Redesigning a minibinder against a bacterial (2Fe-2S)-binding protein

The target is a bacterial (2Fe-2S)-binding protein, with the sequence: MPTVSVKNAQTAENTTPTERSFEVNEGELMFDGLDRQGCTLPHGCLAGSCGSCRVEILEGVENISPPSAIERNTIEALIAEYNQKYGEDHVKGKTIRLSCRTKVNGNVVIEALKS

The binder starts as: SPEFFENFDLESEDYVEEFAMLDEDIAEEFIDYLERRGVSLRRARRFFRRALRLLNRIIEDYERAGEFLPGQEEWYEQALRVRRVVRRWLRENQ

Co-folded model of the target and the binder:
């Protein structure tokens, strides 16, 4: 079973940030697999047009579904916003995904991104 | 995309998503293309009903957000235009 490892995770039951690992079903949406185990990331989109579920993929990019058109569009907008707020070096080299749109097919390490 | 028309896959959710993100003029050209290719009315209606549902969700996401991330206002307006094209086609091809 694929494992999603979340750095600096907080759950409803534990407010201290820690690294936590969660087993998910192969091909399951990352958000859904985490949420059903009590790790609820920021969220709210119906189609993935908002950036609420943004995460950085720290390891295992090859183990997740490629982004589809809507997600790619939203990621572009997020990068533009980070560049405006913090300069181009802030997110340079980072892989940004939407956990509500990303299917997990193998082990991955992630961290929720701040606004 | 030049490959979008040649490799159409009306059953794919990813393909529905790619269509929903098209510019209005390209969306109209695709409709004409499907008609020229003789795609069955049943297959086309199913595809465009799925596209309509997705466009409604995309539009609702933007409208609920209250503010746009950079570049999203243009995408919102484009989605509205493509939804109008799809609604018209579905109305005319019931």
């Amino acid at each position: 079973m694929p494992t999603v490892s979340v750095k600096n995770a907080q759950t409803a039951e534990n407010t201290t940030p820690t690294e936590r690992s969660f087993e998910v079903n192969e091909g399951e949406l990352m958000f859904d697999g985490l949420d059903r185990q009590g790790c609820t990331l920021p969220h709210g989109c119906l189609a993935g047009s908002c950036g609420s579920c943004r995460v950085e993929i720290l390891e295992g990019v090859e183990n997740i579904s490629p982004p589809s058109a809507i997600e790619r569009n939203t990621i572009e907008a997020l990068i533009a916003e980070y560049n405006q707020k913090y300069g181009e070096d802030h997110v340079k080299g980072k892989t940004i995904r939407l956990s509500c749109r990303t299917k997990v097919n193998g082990n991955v390490v992630i961290e929720a991104l701040k606004s | 995309s030049p490959e979008f028309f040649e490799n159409f896959d009306l059953e794919s959710e990813d393909y529905v998503e790619e269509f929903a993100m098209l510019d209005e003029d390209i969306a109209e050209e695709f409709i004409d293309y499907l008609e020229r290719r003789g795609v069955s009315l049943r297959r086309a209606r199913r595809f465009f009903r799925r596209a309509l549902r997705l466009l409604n969700r995309i539009i609702e996401d933007y409208e609920r957000a209250g503010e746009f991330l950079p570049g999203q206002e243009e995408w919102y307006e484009q989605a509205l235009r493509v939804r109008r094209v799809v609604r018209r086609w579905l109305r005319e091809n019931q």

All structures and binding outcomes here are computed, not measured.

Assuming the binder acquires D14E, I58V and P70R, the complex is predicted to be far less stable. In its loop, P70 rests against target A80 and E81, whereas arginine hydrogen bonds to target Q84 instead. On helix 4, the shorter V58 only grazes target I70, and on helix 2, E14 loses a faint touch with target S68. Lost packing may be the cost, but no single change can be blamed. The starting design remains the incumbent, the best so far and the basis for the next variant.

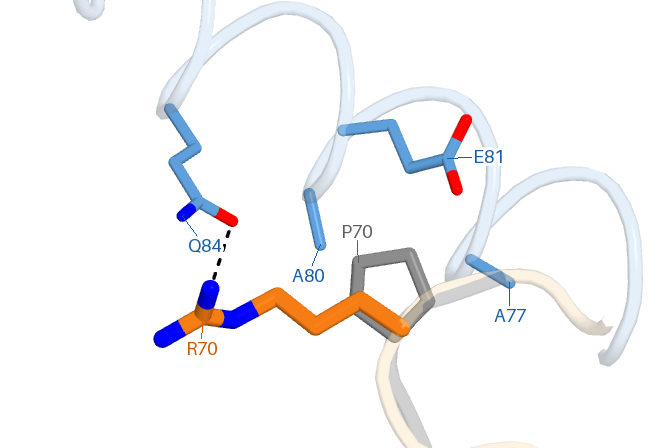
P70R near target A77, A80, E81 and Q84, with the old side chain gray, the new one orange and target residues blue. Each close-up shows one of several predicted models, with close polar atoms joined by dashes; some don't hold up in repeat predictions, and the text doesn't count them.

Together, E17L, L69M and W75T are predicted to weaken binding. On helix 2, E17 hydrogen bonds to target S68 and the backbone of target I70, and forms a salt bridge with target R101. Leucine keeps only nonpolar contact, a plausible source of the loss. In the loop, M69 meets target A77, L78 and E81 as leucine does, while T75 on helix 5 adds a hydrogen bond to target N73. The changes are dropped.

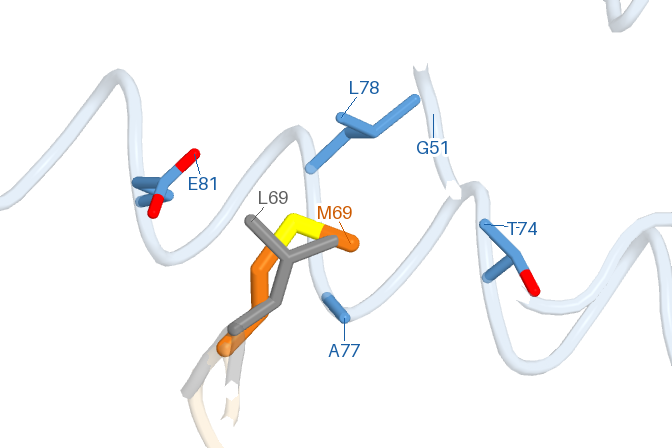
L69M beside target G51, T74, A77, L78 and E81.

The short version for V16I with A65M: better predicted binding. Binder position 16 makes no steady contact as either residue. In the loop after helix 4, however, methionine reaches target C50, where alanine has no lasting contact. A flexible, nonpolar side chain suits a cysteine neighbor and probably explains the gain, although it is not tested alone. This variant becomes the incumbent.

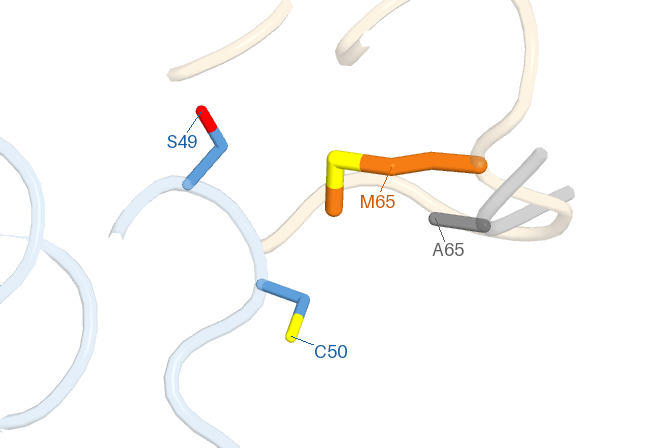
A65M beside target S49 and C50.

The complex formed with L54W and W75Q is likely looser than the incumbent's. On helix 4, W54 leans on target I70 more than leucine does, while Q75 trades ring packing against target N73 for a hydrogen bond. That bond may be poor compensation for the lost surface, or the bulk at 54 may be unwelcome. Neither change is kept.

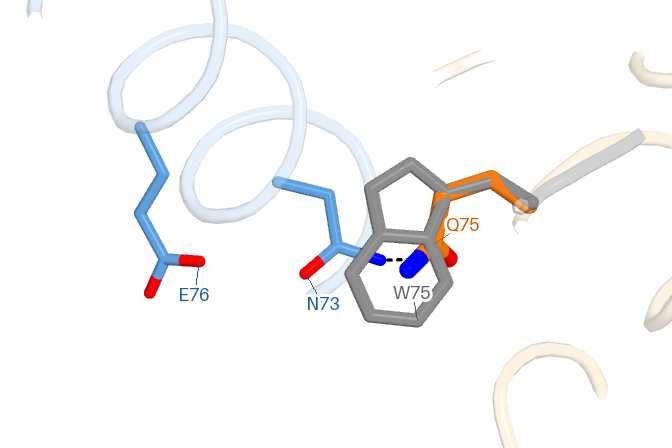
W75Q beside target N73 and E76.

The binder with M21H and L69I is a far weaker predicted hit, and the model cannot place it reliably. In the incumbent, M21 on helix 2 lies across target A69, I70 and N73, and L69 meets target A77 and L78. A polar ring at one site and a side chain branched near the backbone at the other could each spoil a largely nonpolar fit. The incumbent stays.

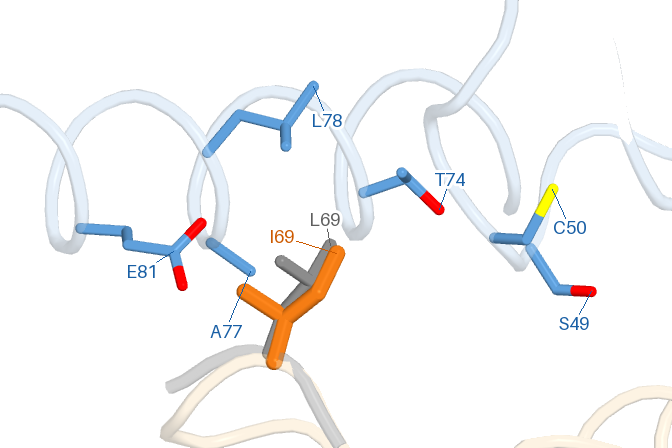
L69I among target S49, C50, T74, A77, L78 and E81.

For E18Y, M21N and M65S, the computed result is a large loss in binding. No trustworthy complex emerges, so only the old contacts offer clues. Tyrosine cannot reproduce the salt bridge from E18, on helix 2, to target R72, and short polar residues replace the methionines that cover target I70 and C50. All are discarded.

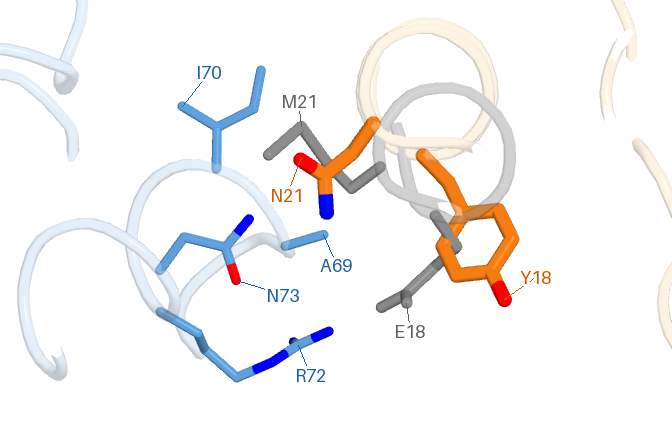
M21N and E18Y near target A69, I70, R72 and N73.

If the binder takes on M21T, D61L and W75L, the complex is expected to be about as stable as before. T21 retains only target A69. L61 on helix 4 settles against target A47, which aspartate merely brushes, and L75 maintains contact with target N73. These positions may be tolerant, or gains and losses may cancel. The incumbent is retained.

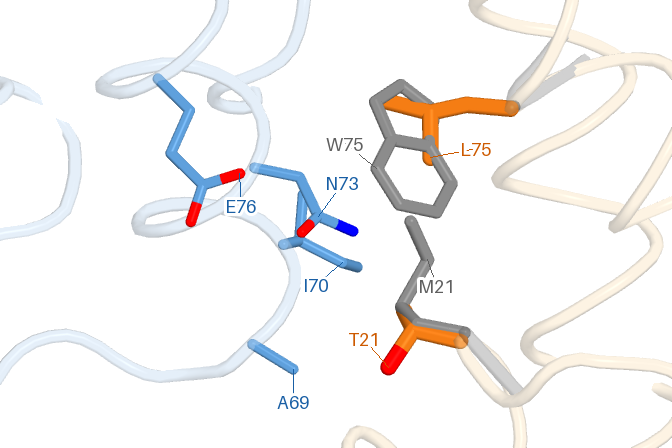
M21T and W75L near target A69, I70, N73 and E76.

L54K, I58V and W75F together strengthen predicted binding. Position 54 still only skims target I70, V58 holds isoleucine's contact with that residue, and F75 takes over against target N73. Binder Q72 gains contact with target A77, while M21 loses target N73. These small shifts do not clearly explain the gain, but they show that I58V, part of an earlier losing set, is acceptable in this setting. This is the new incumbent.

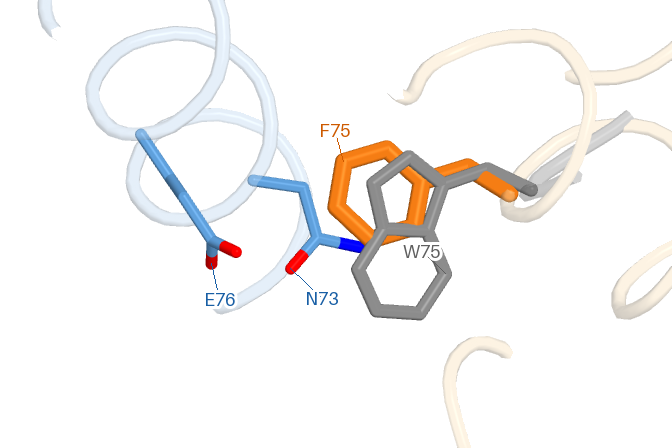
W75F beside target N73 and E76.

For E17F, M21F, L69A and Q72M, the verdict is likely much worse binding, with no dependable placement on the target. Phenylalanine cannot make the polar bonds of E17, and it is stiffer than M21. Alanine removes most of the L69 side chain, and methionine cannot replace the hydrogen bond from Q72, on helix 5, to the backbone of target S49. Any of these could matter, and none is kept.

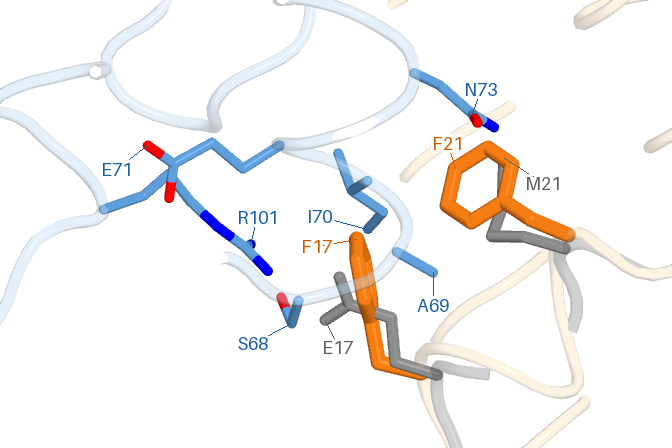
E17F and M21F, laid onto the earlier design's pose, near target S68, A69, I70, E71, N73 and R101.

With E17M, E18L and F75Y, the complex is likely far looser than the incumbent's, and its geometry is uncertain. The neighboring binder glutamates normally pair with target R101 and R72, so losing both charges is a reasonable explanation. The hydroxyl added at 75, beside target N73, cannot be judged separately. The incumbent stands.

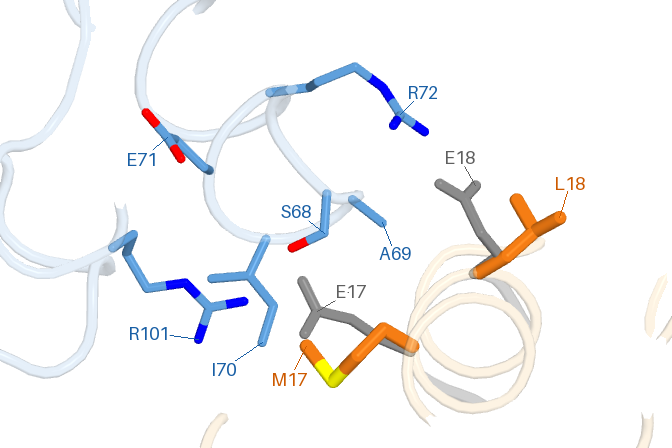
E17M and E18L, laid onto the earlier design's pose, near target S68, A69, I70, E71, R72 and R101.

The binder with E17D and Y62Q is a weaker predicted hit. Aspartate keeps the charge and the hydrogen bond to target S68, but loses target R101 and the bonds to the backbone of target A69 and I70. Reach therefore seems to matter as well as charge. On helix 4, Q62 turns a light touch on target S49 into a hydrogen bond to its backbone, while binder Q72 loses its own bond there. Both changes are set aside.

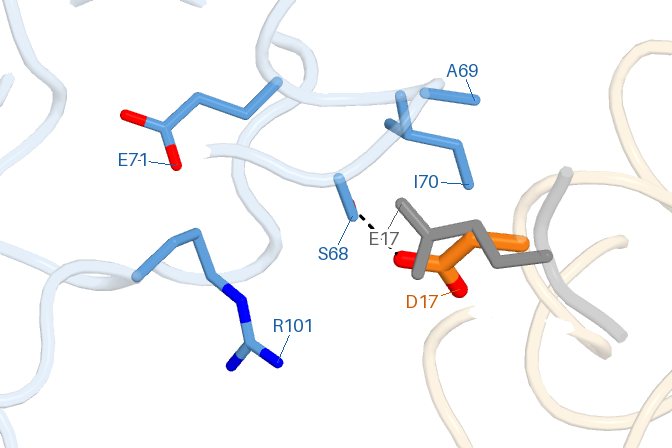
E17D beside target S68, A69, I70, E71 and R101.

When E18D, R64Q, M65A and F75Y are examined, predicted binding falls far below the incumbent's. D18 preserves the salt bridge to target R72, Y75 adds a hydrogen bond to target E76, and position 64 stays out of steady contact. But A65 gives up target S49 and C50, and binder E17 loses its bonds to the target backbone. Those losses seem to outweigh the new bonds, and the set is dropped.

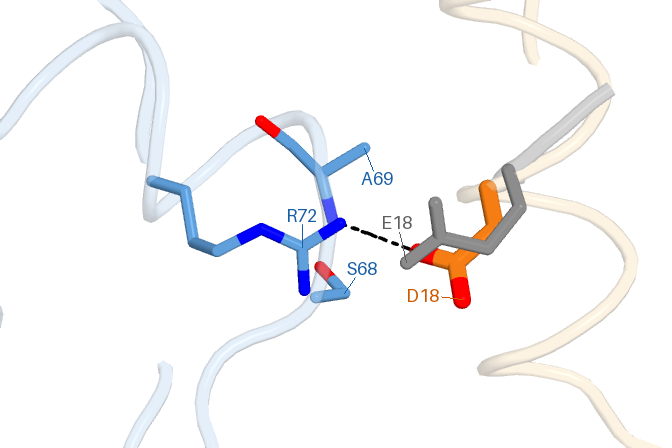
E18D beside target S68, A69 and R72.

Given E6K, S12D, K54I and E74K, the complex is predicted to be more stable. Binder positions 6, on helix 1, and 12, in a loop, make no steady contact. I54 grazes target I70 just as lysine does, K74 on helix 5 comes into faint contact with target E76, and binder D61 moves closer to target S49. The contacts explain little, though altered charge or folding might contribute. All four changes pass into the new incumbent.

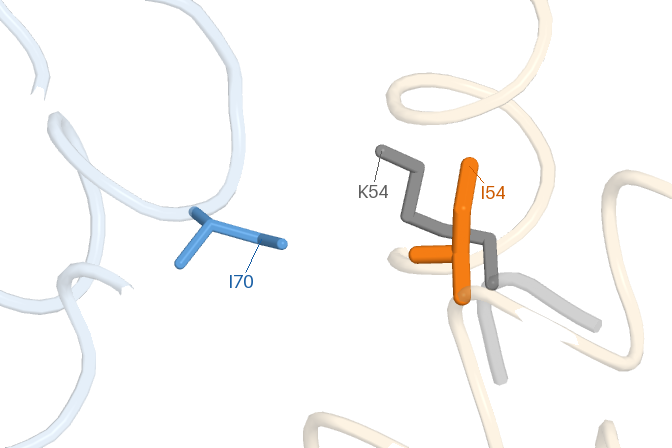
K54I beside target I70.

D14N, E17Q, V58S and D61E in the binder greatly weaken modelled binding. Glutamine has glutamate's length without its charge, and Q17 loses target R101 and S68 while still bonding to the backbone of target I70. N14 loosens its contact with target S68, and small, polar S58 hardly reaches target I70. E61 gains a hydrogen bond to target S49, apparently too little to compensate. The incumbent is unchanged.

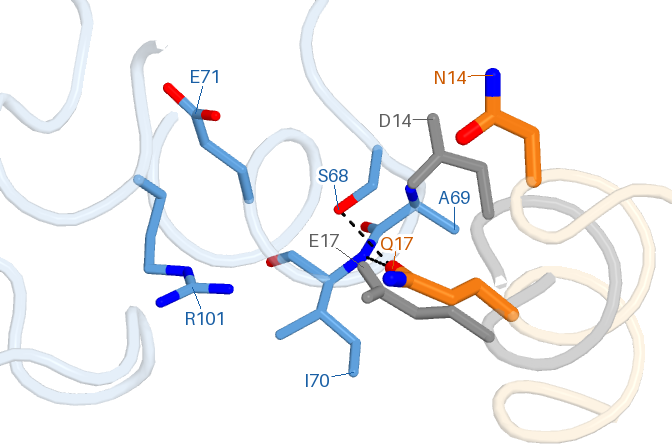
E17Q and D14N near target S68, A69, I70, E71 and R101.

In short, F8P, R64S, F68L and K74E bring no likely change in binding. Binder positions 8, 64 and 68 have no lasting target contact before or after. Restoring E74 removes the faint contact with target E76, which suggests that this contact contributes little. The changes are not carried forward.

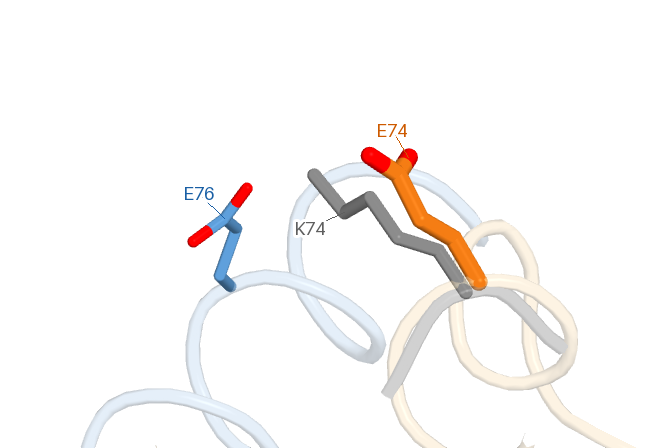
K74E beside target E76.

The complex bearing D14N, E17F, M65Y and L69H is expected to be far looser, and the model finds no convincing arrangement for it. The polar network of E17 becomes impossible, D14 loses its charge beside target S68, and rigid rings replace the aliphatic side chains that meet target C50 and L78. The causes cannot be separated, and the incumbent stays.

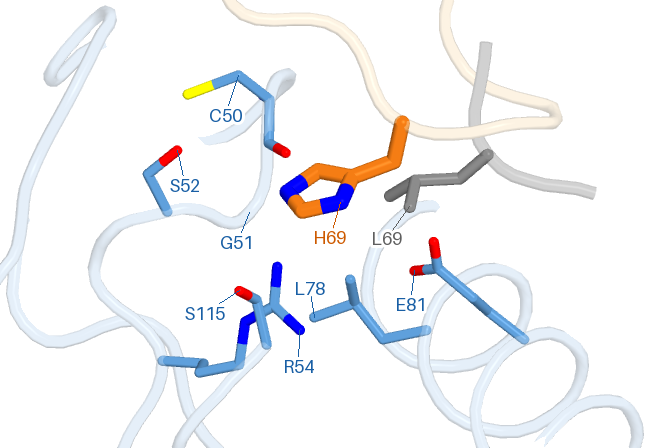
L69H among target C50, G51, S52, R54, L78, E81 and S115.

The binder with L69Y and P70K is a much weaker predicted hit. It also docks differently. Y69 lies against target P67 and R72, and the backbone of K70 hydrogen bonds to target T95. The original leucine and proline cover the target helix from A77 to Q84, so this loop probably helps set the binder's position. The changes are discarded.

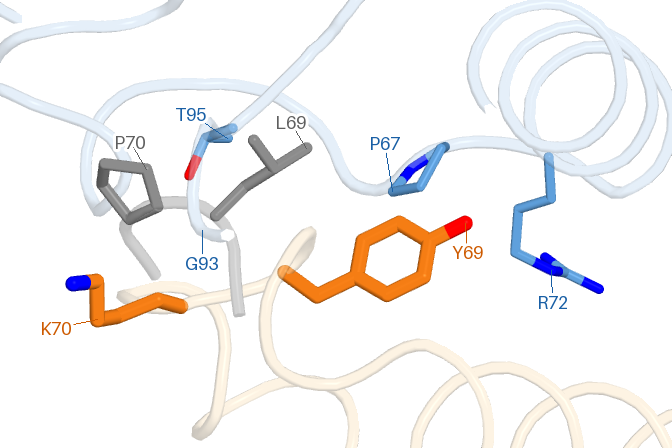
L69Y and P70K near target P67, R72, G93 and T95, with the old binder laid onto the new pose.

The best design overall carries E6K, S12D, V16I, L54I, I58V, A65M, E74K and W75F. It is predicted to bind far better than the starting design, with a confidently modelled interface. Its sequence is: SPEFFKNFDLEDEDYIEEFAMLDEDIAEEFIDYLERRGVSLRRARRFFRRALRILNRVIEDYERMGEFLPGQEKFYEQALRVRRVVRRWLRENQ

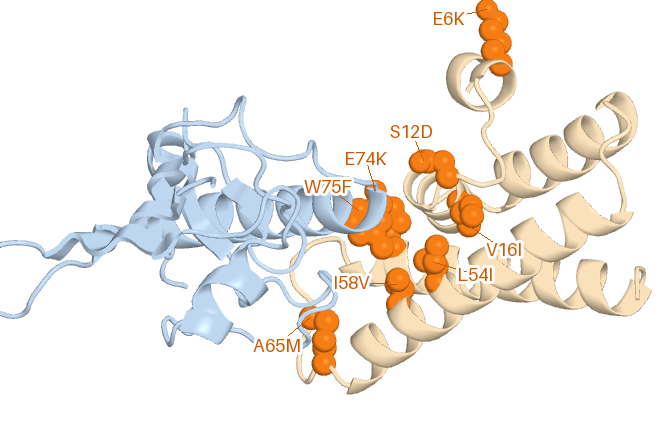
The whole final complex, with the target pale blue, the binder pale orange and side chains that differ from the start as orange spheres.

For this target, the predictions favor a binder that combines well-placed acids with compact nonpolar packing, though every inference rests on grouped changes. Glutamate at binder position 17 has the length and charge to join target S68, R101 and the backbone of A69 and I70, and every variant replacing it fares worse. Binder E18, paired with target R72, and D14, beside target S68, are also best retained. Around target A69 and I70, the favored binder residues are M21 and a nonpolar branched residue at 58. Threonine at 21 is tolerated in one combination, whereas histidine, asparagine and phenylalanine appear only in large predicted losses.

Near target S49 and C50, the predictions favor binder M65, supported by Y62 and Q72, with aspartate or possibly leucine at 61. Binder L69 and P70 suit the target helix from A77 to Q84, and no variant replacing either matches its incumbent. Against target N73, binder position 75 appears to prefer a hydrophobic side chain such as phenylalanine over threonine, glutamine or tyrosine. The changes to avoid are those that shorten or neutralize E17, replace M65 with a small residue or tyrosine, disturb the L69 and P70 pair, or give up established packing for an extra hydrogen bond.